The target is large ribosomal subunit protein uL22 from Campylobacter fetus subsp. fetus.

Target sequence: MSRAIIKFIRLSPTKARLIADEVQGMNAELALASLSFMPNRGAKYIASAISSAVANGGFEPEEVVVKSCRVDAGPVLKRFRPRARGSASRIRKPTSHILVEVSKPESKEA

Starting minibinder sequence: PDFEEIIKKLSPEGKKIVERMQEIKENGSEEQIEKLEELVKRRKSKKEVKKFKRLLKRILADQ

This is the structural model for those sequences.
Amino acid sequence: MSRAIIKFIRLSPTKARLIADEVQGMNAELALASLSFMPNRGAKYIASAISSAVANGGFEPEEVVVKSCRVDAGPVLKRFRPRARGSASRIRKPTSHILVEVSKPESKEA
Amino acid sequence: PDFEEIIKKLSPEGKKIVERMQEIKENGSEEQIEKLEELVKRRKSKKEVKKFKRLLKRILADQ
Repeated sequence: MSRAIIKFIRLSPTKARLIADEVQGMNAELALASLSFMPNRGAKYIASAISSAVANGGFEPEEVVVKSCRVDAGPVLKRFRPRARGSASRIRKPTSHILVEVSKPESKEA
Repeated sequence: PDFEEIIKKLSPEGKKIVERMQEIKENGSEEQIEKLEELVKRRKSKKEVKKFKRLLKRILADQ
């Protein structure tokens, strides 16, 4: 088993979890291929996390499955635009942390 | 990292899957879809294949 965490991605936890659920339990290679065709903004972040988890374990993507893809809420970034006196705006930018664990599939027949 | 970098790290089988998905997305026929599904069935469990088929239908329907 190996894992990777990508922190502080600029994607809401709700949106990230939708994508995480799609890849949960899939073969990592198949998940990466499928993510490349998804229209969601977060697909590349989750794909990067899967790729990192595979590399960290020294696996090939084809031999492991996405055992777990979890999304934690990160800090909400609050920004001001102090450009001129008396002019300010607030922008809220949610962030997420993505933890991916990959492992070889368990033998069912042994 | 860009998807191009990620796809570069896939096995030859994985790269073929990506190529077939791209062809199907652009001008797919049922025959091409069946070939892709057969390619996936070779090394994946029934559960993984079933999930992939469902996801592929959603991607193509979003066309």

However plausible they seem, the structures and binding effects described here are computed, not measured.

The first design makes two changes to the binder, L10F and M21L, and far outperforms the starting sequence in silico. Binder Leu10, in a loop, lies against target Glu29, Leu32 and Pro61; the larger phenylalanine keeps these neighbours and also reaches Ala33. In binder helix 2, Leu21 retains methionine's contacts with target Ala33 and Phe37 but gives up Ser34. Better filling of this largely nonpolar surface may explain the gain, though neither change can be credited alone. This design becomes the parent, the best so far, on which further changes are made.

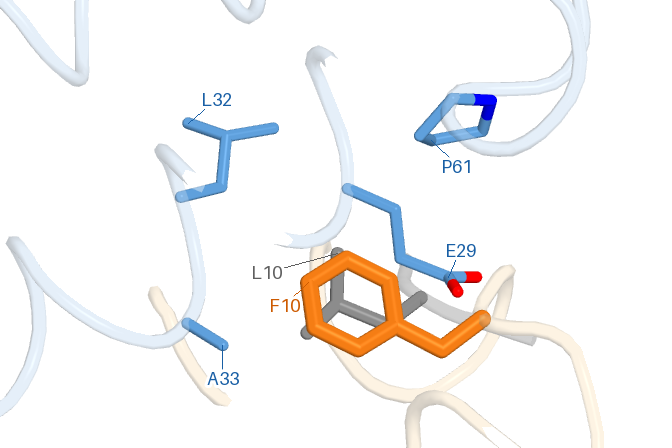
L10F beside target Glu29, Leu32, Ala33 and Pro61, with the old side chain gray, the new one orange and target residues blue. Dashes in these pictures mark polar contacts in a single prediction; the text counts only contacts that most of the models share.

With K9R and D62A, the design is inferior to the parent by the score. Lys9, in binder helix 1, only grazes target Glu60 and Pro61, whereas arginine forms a salt bridge with Glu60, hydrogen-bonds to the Phe59 backbone and rests on Pro61. In helix 4, binder Ala62 meets target Pro39 as aspartate does. Binder Phe3 loses target Ala47, but the contacts do not readily explain the decline. The parent is kept.

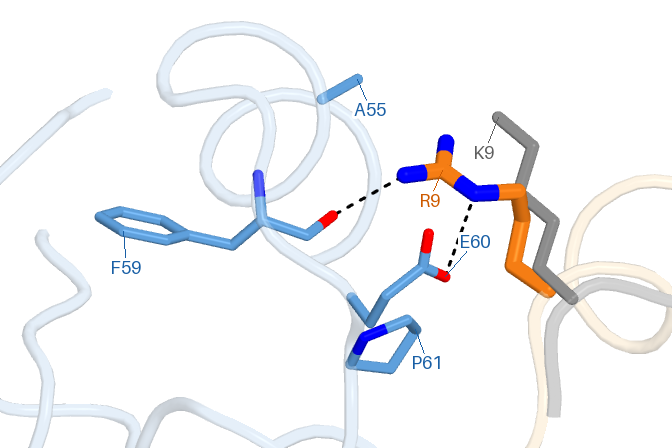
K9R with target Ala55, Phe59, Glu60 and Pro61.

The pair V18Y and Q63Y is expected to reduce affinity and is not carried forward. Val18, in binder helix 2, touches both Ala33 and Phe37 of the target; tyrosine keeps only Phe37. At the binder's C-terminus, Tyr63 reaches target Pro39, where glutamine has no lasting partner. One reading is that a new peripheral contact cannot make up for the close fit of a compact side chain near the centre.

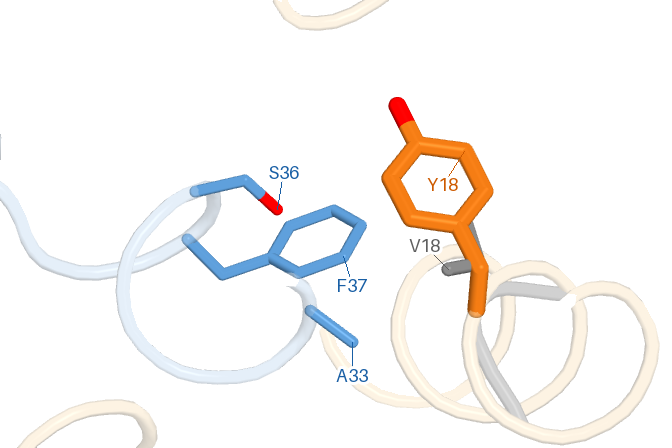
V18Y with target Ala33, Ser36 and Phe37.

A design carrying P1Q and R58Y underperforms the parent in silico by a wide margin. The binder's N-terminal Pro1 rests on target Lys44 and Ser48, and the more flexible, polar glutamine finds no stable contact. In helix 4, binder Tyr58 lies against target Met38, as arginine does. Since binder Phe3 also loses target Ala47, a loosened N-terminal end is a possible cause, although the tyrosine may contribute.

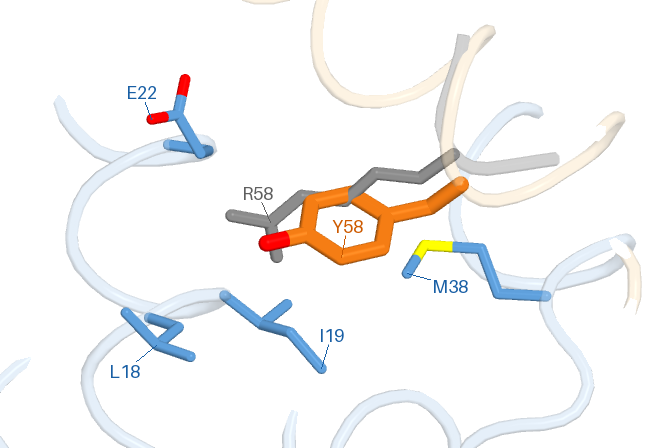
R58Y with target Leu18, Ile19, Glu22 and Met38.

Combining G14N with F52Y gives a design far inferior by the score. In the parent, Gly14 of helix 2 just brushes target Glu29, and Phe52 of helix 4 sits against target Leu30. The variant cannot be placed reliably on the target, so its contacts are unknown. Asparagine may crowd a spot suited to glycine, or the tyrosine hydroxyl may be buried without a hydrogen-bonding partner.

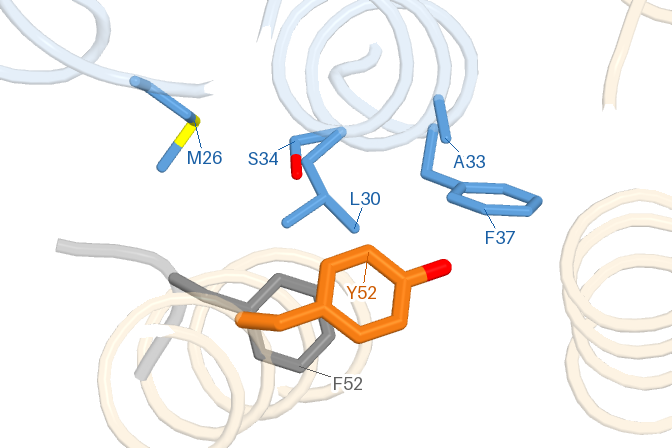
F52Y with target Met26, Leu30, Ala33, Ser34 and Phe37.

Together, P1S and I17Y are expected to reduce affinity greatly. They replace the binder proline that meets target Lys44 and Ser48 and the helix 2 isoleucine that meets target Leu30. No dependable model of the complex emerges. A long aromatic side chain may fit poorly beside Leu30, but its effect cannot be separated from the loss of the proline.

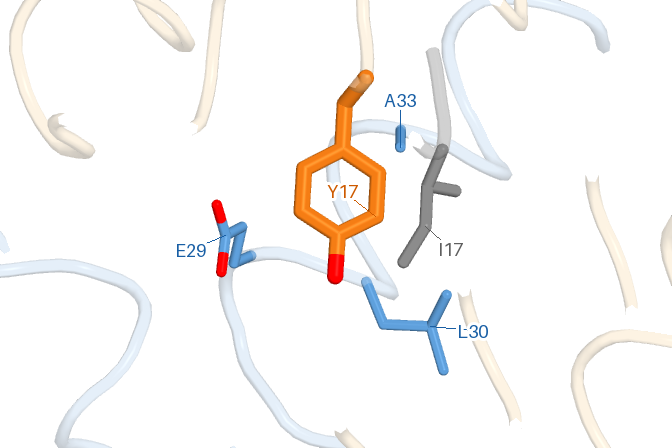
I17Y with target Glu29, Leu30 and Ala33.

The next design combines I6H, V40F, K51N and Q63I, and strongly underperforms in silico. In helix 1, binder His6 stays against target Leu32 and turns isoleucine's contact with Ser51 into a hydrogen bond. In helix 3, binder Val40 touches target Leu30, but phenylalanine instead meets Ser34, Phe37 and Met38, and the binder sits differently. Lys51 of binder helix 4 hydrogen-bonds to the backbone of target Asp21 and Gln24; the shorter asparagine makes no lasting contact, nor does either residue at position 63. Binder Glu48 also loses its bond to the target Asn27 backbone. The displacement and the lost backbone bonds probably outweigh the new contacts.

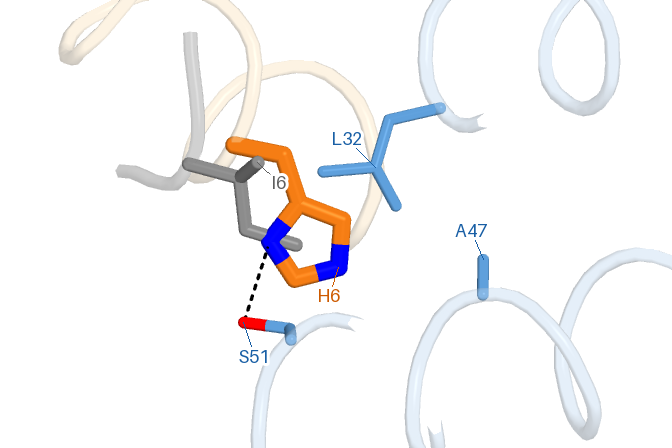
I6H with target Leu32, Ala47 and Ser51.

By the score, a design with F10L, Q22Y, K44M and R58Y is far inferior to the parent. It undoes the phenylalanine that reaches target Ala33 and alters three other contacts: binder Gln22 of helix 2 with target Phe37, binder loop residue Lys44 with target Asn27 and Leu30, and binder Arg58 with target Met38. The predicted placement is too uncertain to show which change matters most.

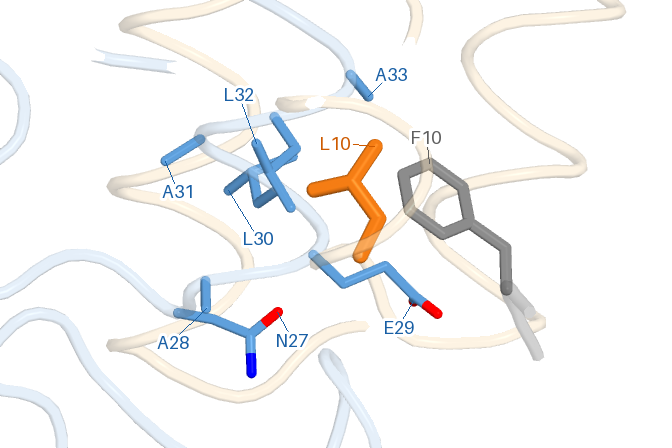
F10L, with the variant laid onto the parent's pose, beside target residues Asn27 through Ala33.

Introducing I6Q and Q22F is expected to reduce affinity. Binder Gln6 hydrogen-bonds to target Ser51 but abandons isoleucine's nonpolar contact with Leu32. Binder Phe22 meets target Phe37, as glutamine already does, and binder Pro1 loses target Lys44. A hydrogen bond may be a poor exchange for hydrophobic packing here, because both polar partners must shed water to form it.

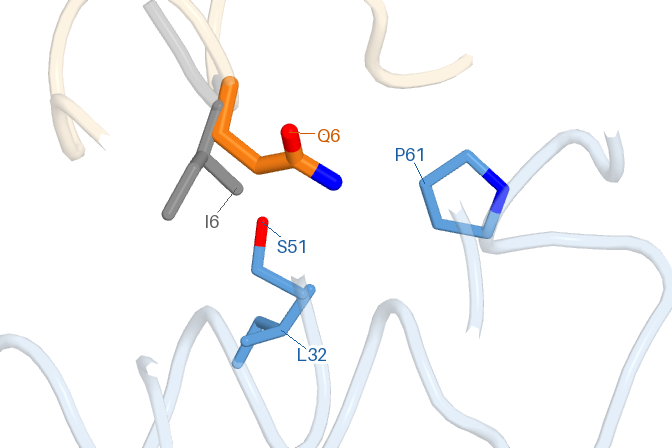
I6Q with target Leu32, Ser51 and Pro61.

With L55M and I59E, both in binder helix 4, the design underperforms in silico. Methionine keeps leucine's contacts with target Glu22, Ser34 and Met38 but loses Met26. Glutamate loses isoleucine's contact with target Ser34 and sets a charge against nonpolar Phe37 and Met38, which is likely to be costly. Binder Val18 and Gln22 also part from Phe37, suggesting a wider disturbance around that ring, even though binder Leu56 now reaches it.

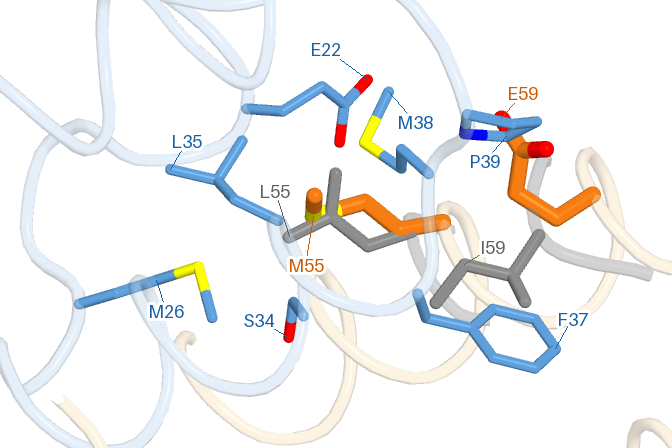
L55M and I59E with target residues including Glu22, Met26, Ser34, Phe37 and Met38.

The changes K9A and F52Y leave the design far inferior by the score. Binder Lys9 is only marginally engaged with target Glu60 and Pro61, while binder Phe52 lies on target Leu30; the variant has no trustworthy arrangement to compare. Both designs containing F52Y behave this way, which casts suspicion on the added hydroxyl, although neither tests it alone.

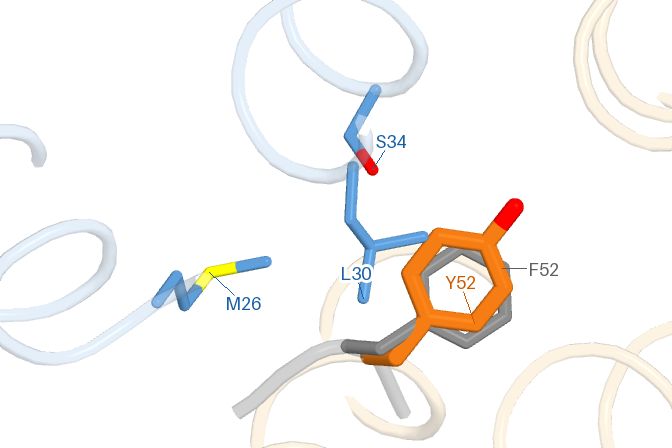
F52Y, with the variant laid onto the parent's pose, beside target Met26, Leu30 and Ser34.

Glutamine at two positions, L21Q and R58Q, is expected to reduce affinity sharply. In the parent, Leu21 covers target Ala33 and Phe37, and Arg58 lies along target Met38. The new complex cannot be modelled with confidence. An amide at position 21 plausibly suits its nonpolar neighbours poorly, though the shorter side chain at 58 may also matter.

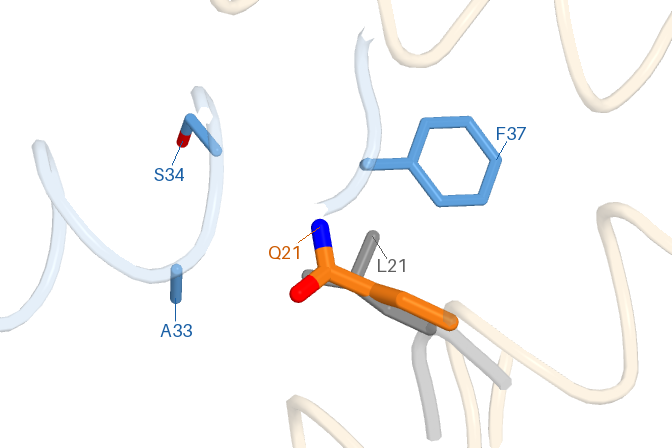
L21Q with target Ala33, Ser34 and Phe37.

A design with I24V and K44Y outperforms the parent in silico. Binder position 24, in helix 2, has no persistent target contact before or after. Binder Tyr44 meets the same target residues as lysine, Asn27 and Leu30, perhaps offering them a broader and more rigid surface. Elsewhere, binder Lys25 gains a hydrogen bond to the target Phe37 backbone, and binder Arg43 gains salt bridges with target Glu29 and Glu62, so part of the benefit may be indirect. Both changes pass into the new parent.

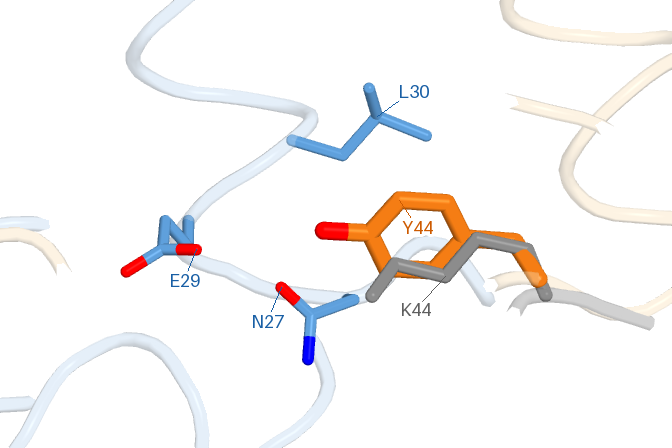
K44Y with target Asn27, Glu29 and Leu30.

Against this parent, the design with S11D and D62N is inferior by the score. Binder Ser11, in a loop, hydrogen-bonds to target Glu29 and Glu62. Aspartate keeps only the backbone bond to Glu29 and brings a negative charge close to Glu62, which also loses its salt bridge with binder Arg43. Repulsion at this acidic patch is a likely explanation, although binder Asn62 also gives up the contact with target Pro39.

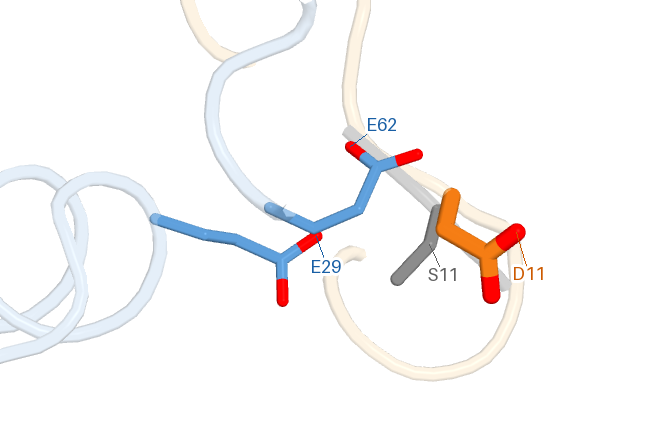
S11D with target Glu29 and Glu62.

The combination Q22L, K25F, R54Q and D62W underperforms in silico. In helix 2, binder Leu22 stays on target Phe37, and Phe25 packs against that residue in place of lysine's bond to its backbone. In helix 4, binder Trp62 keeps target Pro39, while Gln54 loses arginine's salt bridge and scarcely reaches target Glu22. Binder Arg58 takes over that bridge. The added hydrophobic bulk finds no new partners and may not repay the altered polar contacts.

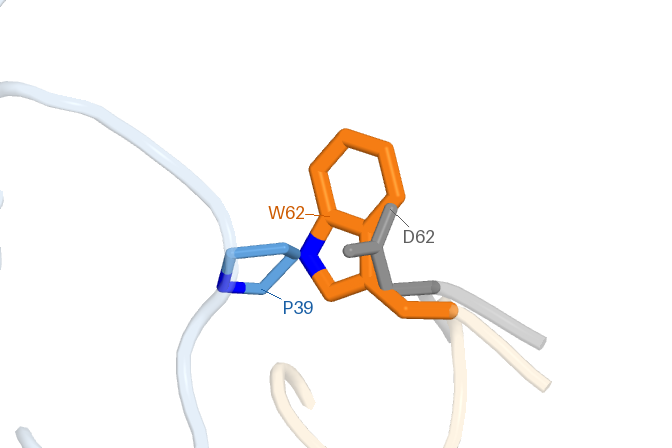
D62W with target Pro39.

Making F10L and L21A together is expected to reduce affinity greatly. Binder Leu10 still touches target Glu29, Leu32 and Pro61, and binder Ala21 still touches target Phe37, but both smaller side chains lose Ala33. Along helix 2, binder Ile17 parts from target Leu30, and binder Val18 and Gln22 from Phe37. As in the first design, the result suggests that close packing around target Ala33 supports the neighbouring interface.

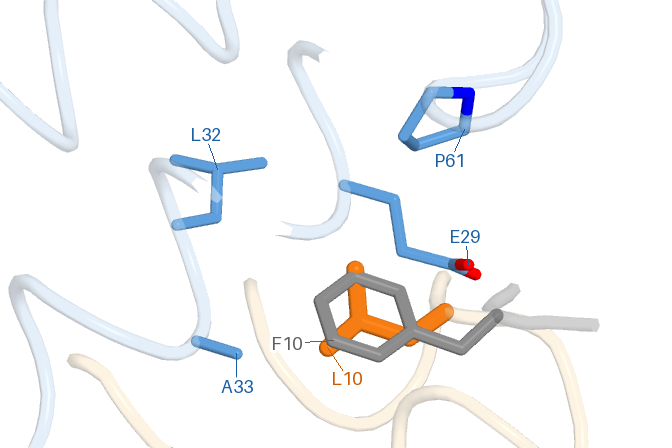
F10L with target Glu29, Leu32, Ala33 and Pro61.

The design bearing I6V and L21E is far inferior by the score. Valine, one carbon smaller than isoleucine, hardly reaches target Leu32 and Ser51. Binder Glu21 loses target Ala33 and holds a carboxylate beside Phe37. Glutamine, alanine and glutamate at position 21 all accompany large declines, consistent with a need for a sizeable nonpolar residue, though each comes with a second change.

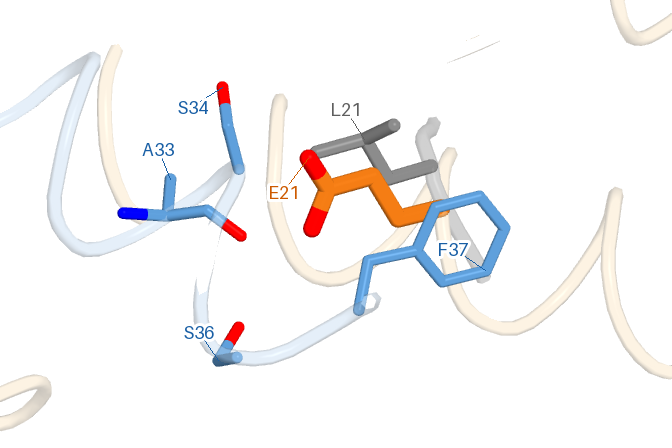
L21E with target Ala33, Ser34, Ser36 and Phe37.

With Y44V and E48D, the design markedly underperforms the parent in silico. Binder Val44 keeps target Leu30 but no longer spans to Asn27. In helix 4, binder Asp48 preserves glutamate's contact with target Met26 and its bond to the Asn27 backbone. The salt bridge from binder Arg43 to target Glu62 disappears. The visible losses point toward the missing tyrosine, although the shorter aspartate might maintain its bond only under strain.

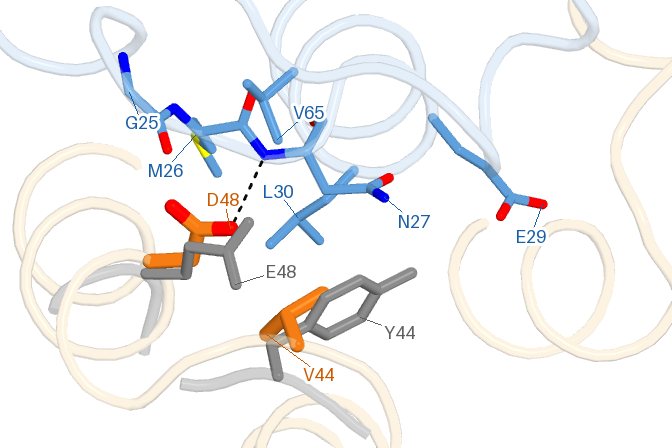
E48D and Y44V with target residues including Met26, Asn27, Glu29 and Leu30.

The set K25M, E30R, R58M and D62A is expected to enhance affinity, and all four changes are kept. Binder Met25 packs against target Phe37 instead of bonding to its backbone, while binder Met58 and Ala62 retain target Met38 and Pro39, respectively. Binder position 30, in helix 3, has no stable target contact either way. Removing charges beside this nonpolar patch may make it cheaper to bury. D62A also appears in an earlier, inferior design, so the credit belongs to the combination.

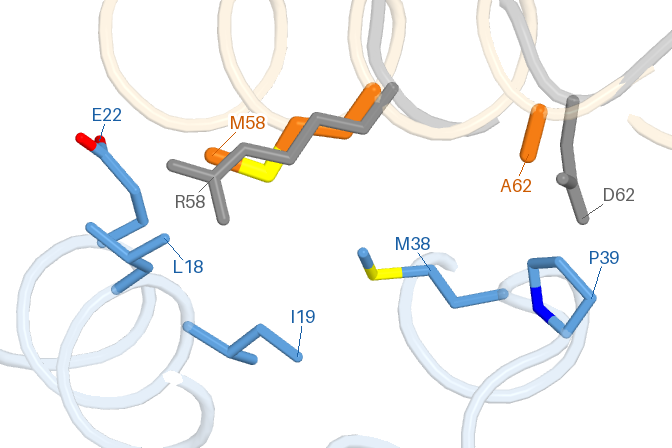
R58M and D62A with target Leu18, Ile19, Glu22, Met38 and Pro39.

This last design is the best overall, far superior to the start by the score and with a confidently predicted interface. It carries L10F, M21L, I24V, K25M, E30R, K44Y, R58M and D62A.

Final minibinder sequence: PDFEEIIKKFSPEGKKIVERLQEVMENGSREQIEKLEELVKRRYSKKEVKKFKRLLKMILAAQ

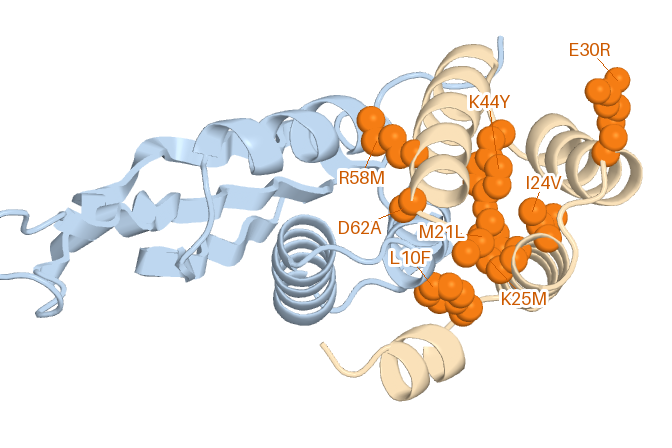
The final complex, with the target pale blue, the binder pale orange and side chains that differ from the start as orange spheres.

The predictions favor a binder that covers the target's nonpolar surface from Leu30 to Pro39 with closely fitted hydrophobic side chains. Binder Ile6 and Phe10 cover target Leu32, and binder Phe10, Val18 and Leu21 surround target Ala33. Binder Ile17, Val40, Tyr44 and Phe52 enclose target Leu30. Target Phe37 and Met38 are well served by aliphatic or methionine side chains at binder positions 18, 21, 25, 58 and 59.

Around this core, the predictions favor polar groups matched to the target: a small neutral hydrogen-bond donor at binder position 11 for target Glu29 and Glu62, arginines at binder positions 43 and 54 for target Glu62 and Glu22, and binder Glu48 and Lys51 for the target backbone at Asn27, Asp21 and Gln24.

Because the changes always come in groups, each positional preference is an inference. Taken together, the predictions argue against polar or undersized residues at binder positions 6 and 21, negative charge at 11 or 59, smaller side chains at 10 or 44, and loss of Pro1. They also discourage tyrosine at 52 and aromatic rings at 17, 18 or 40, where compact branched side chains already appear to fit.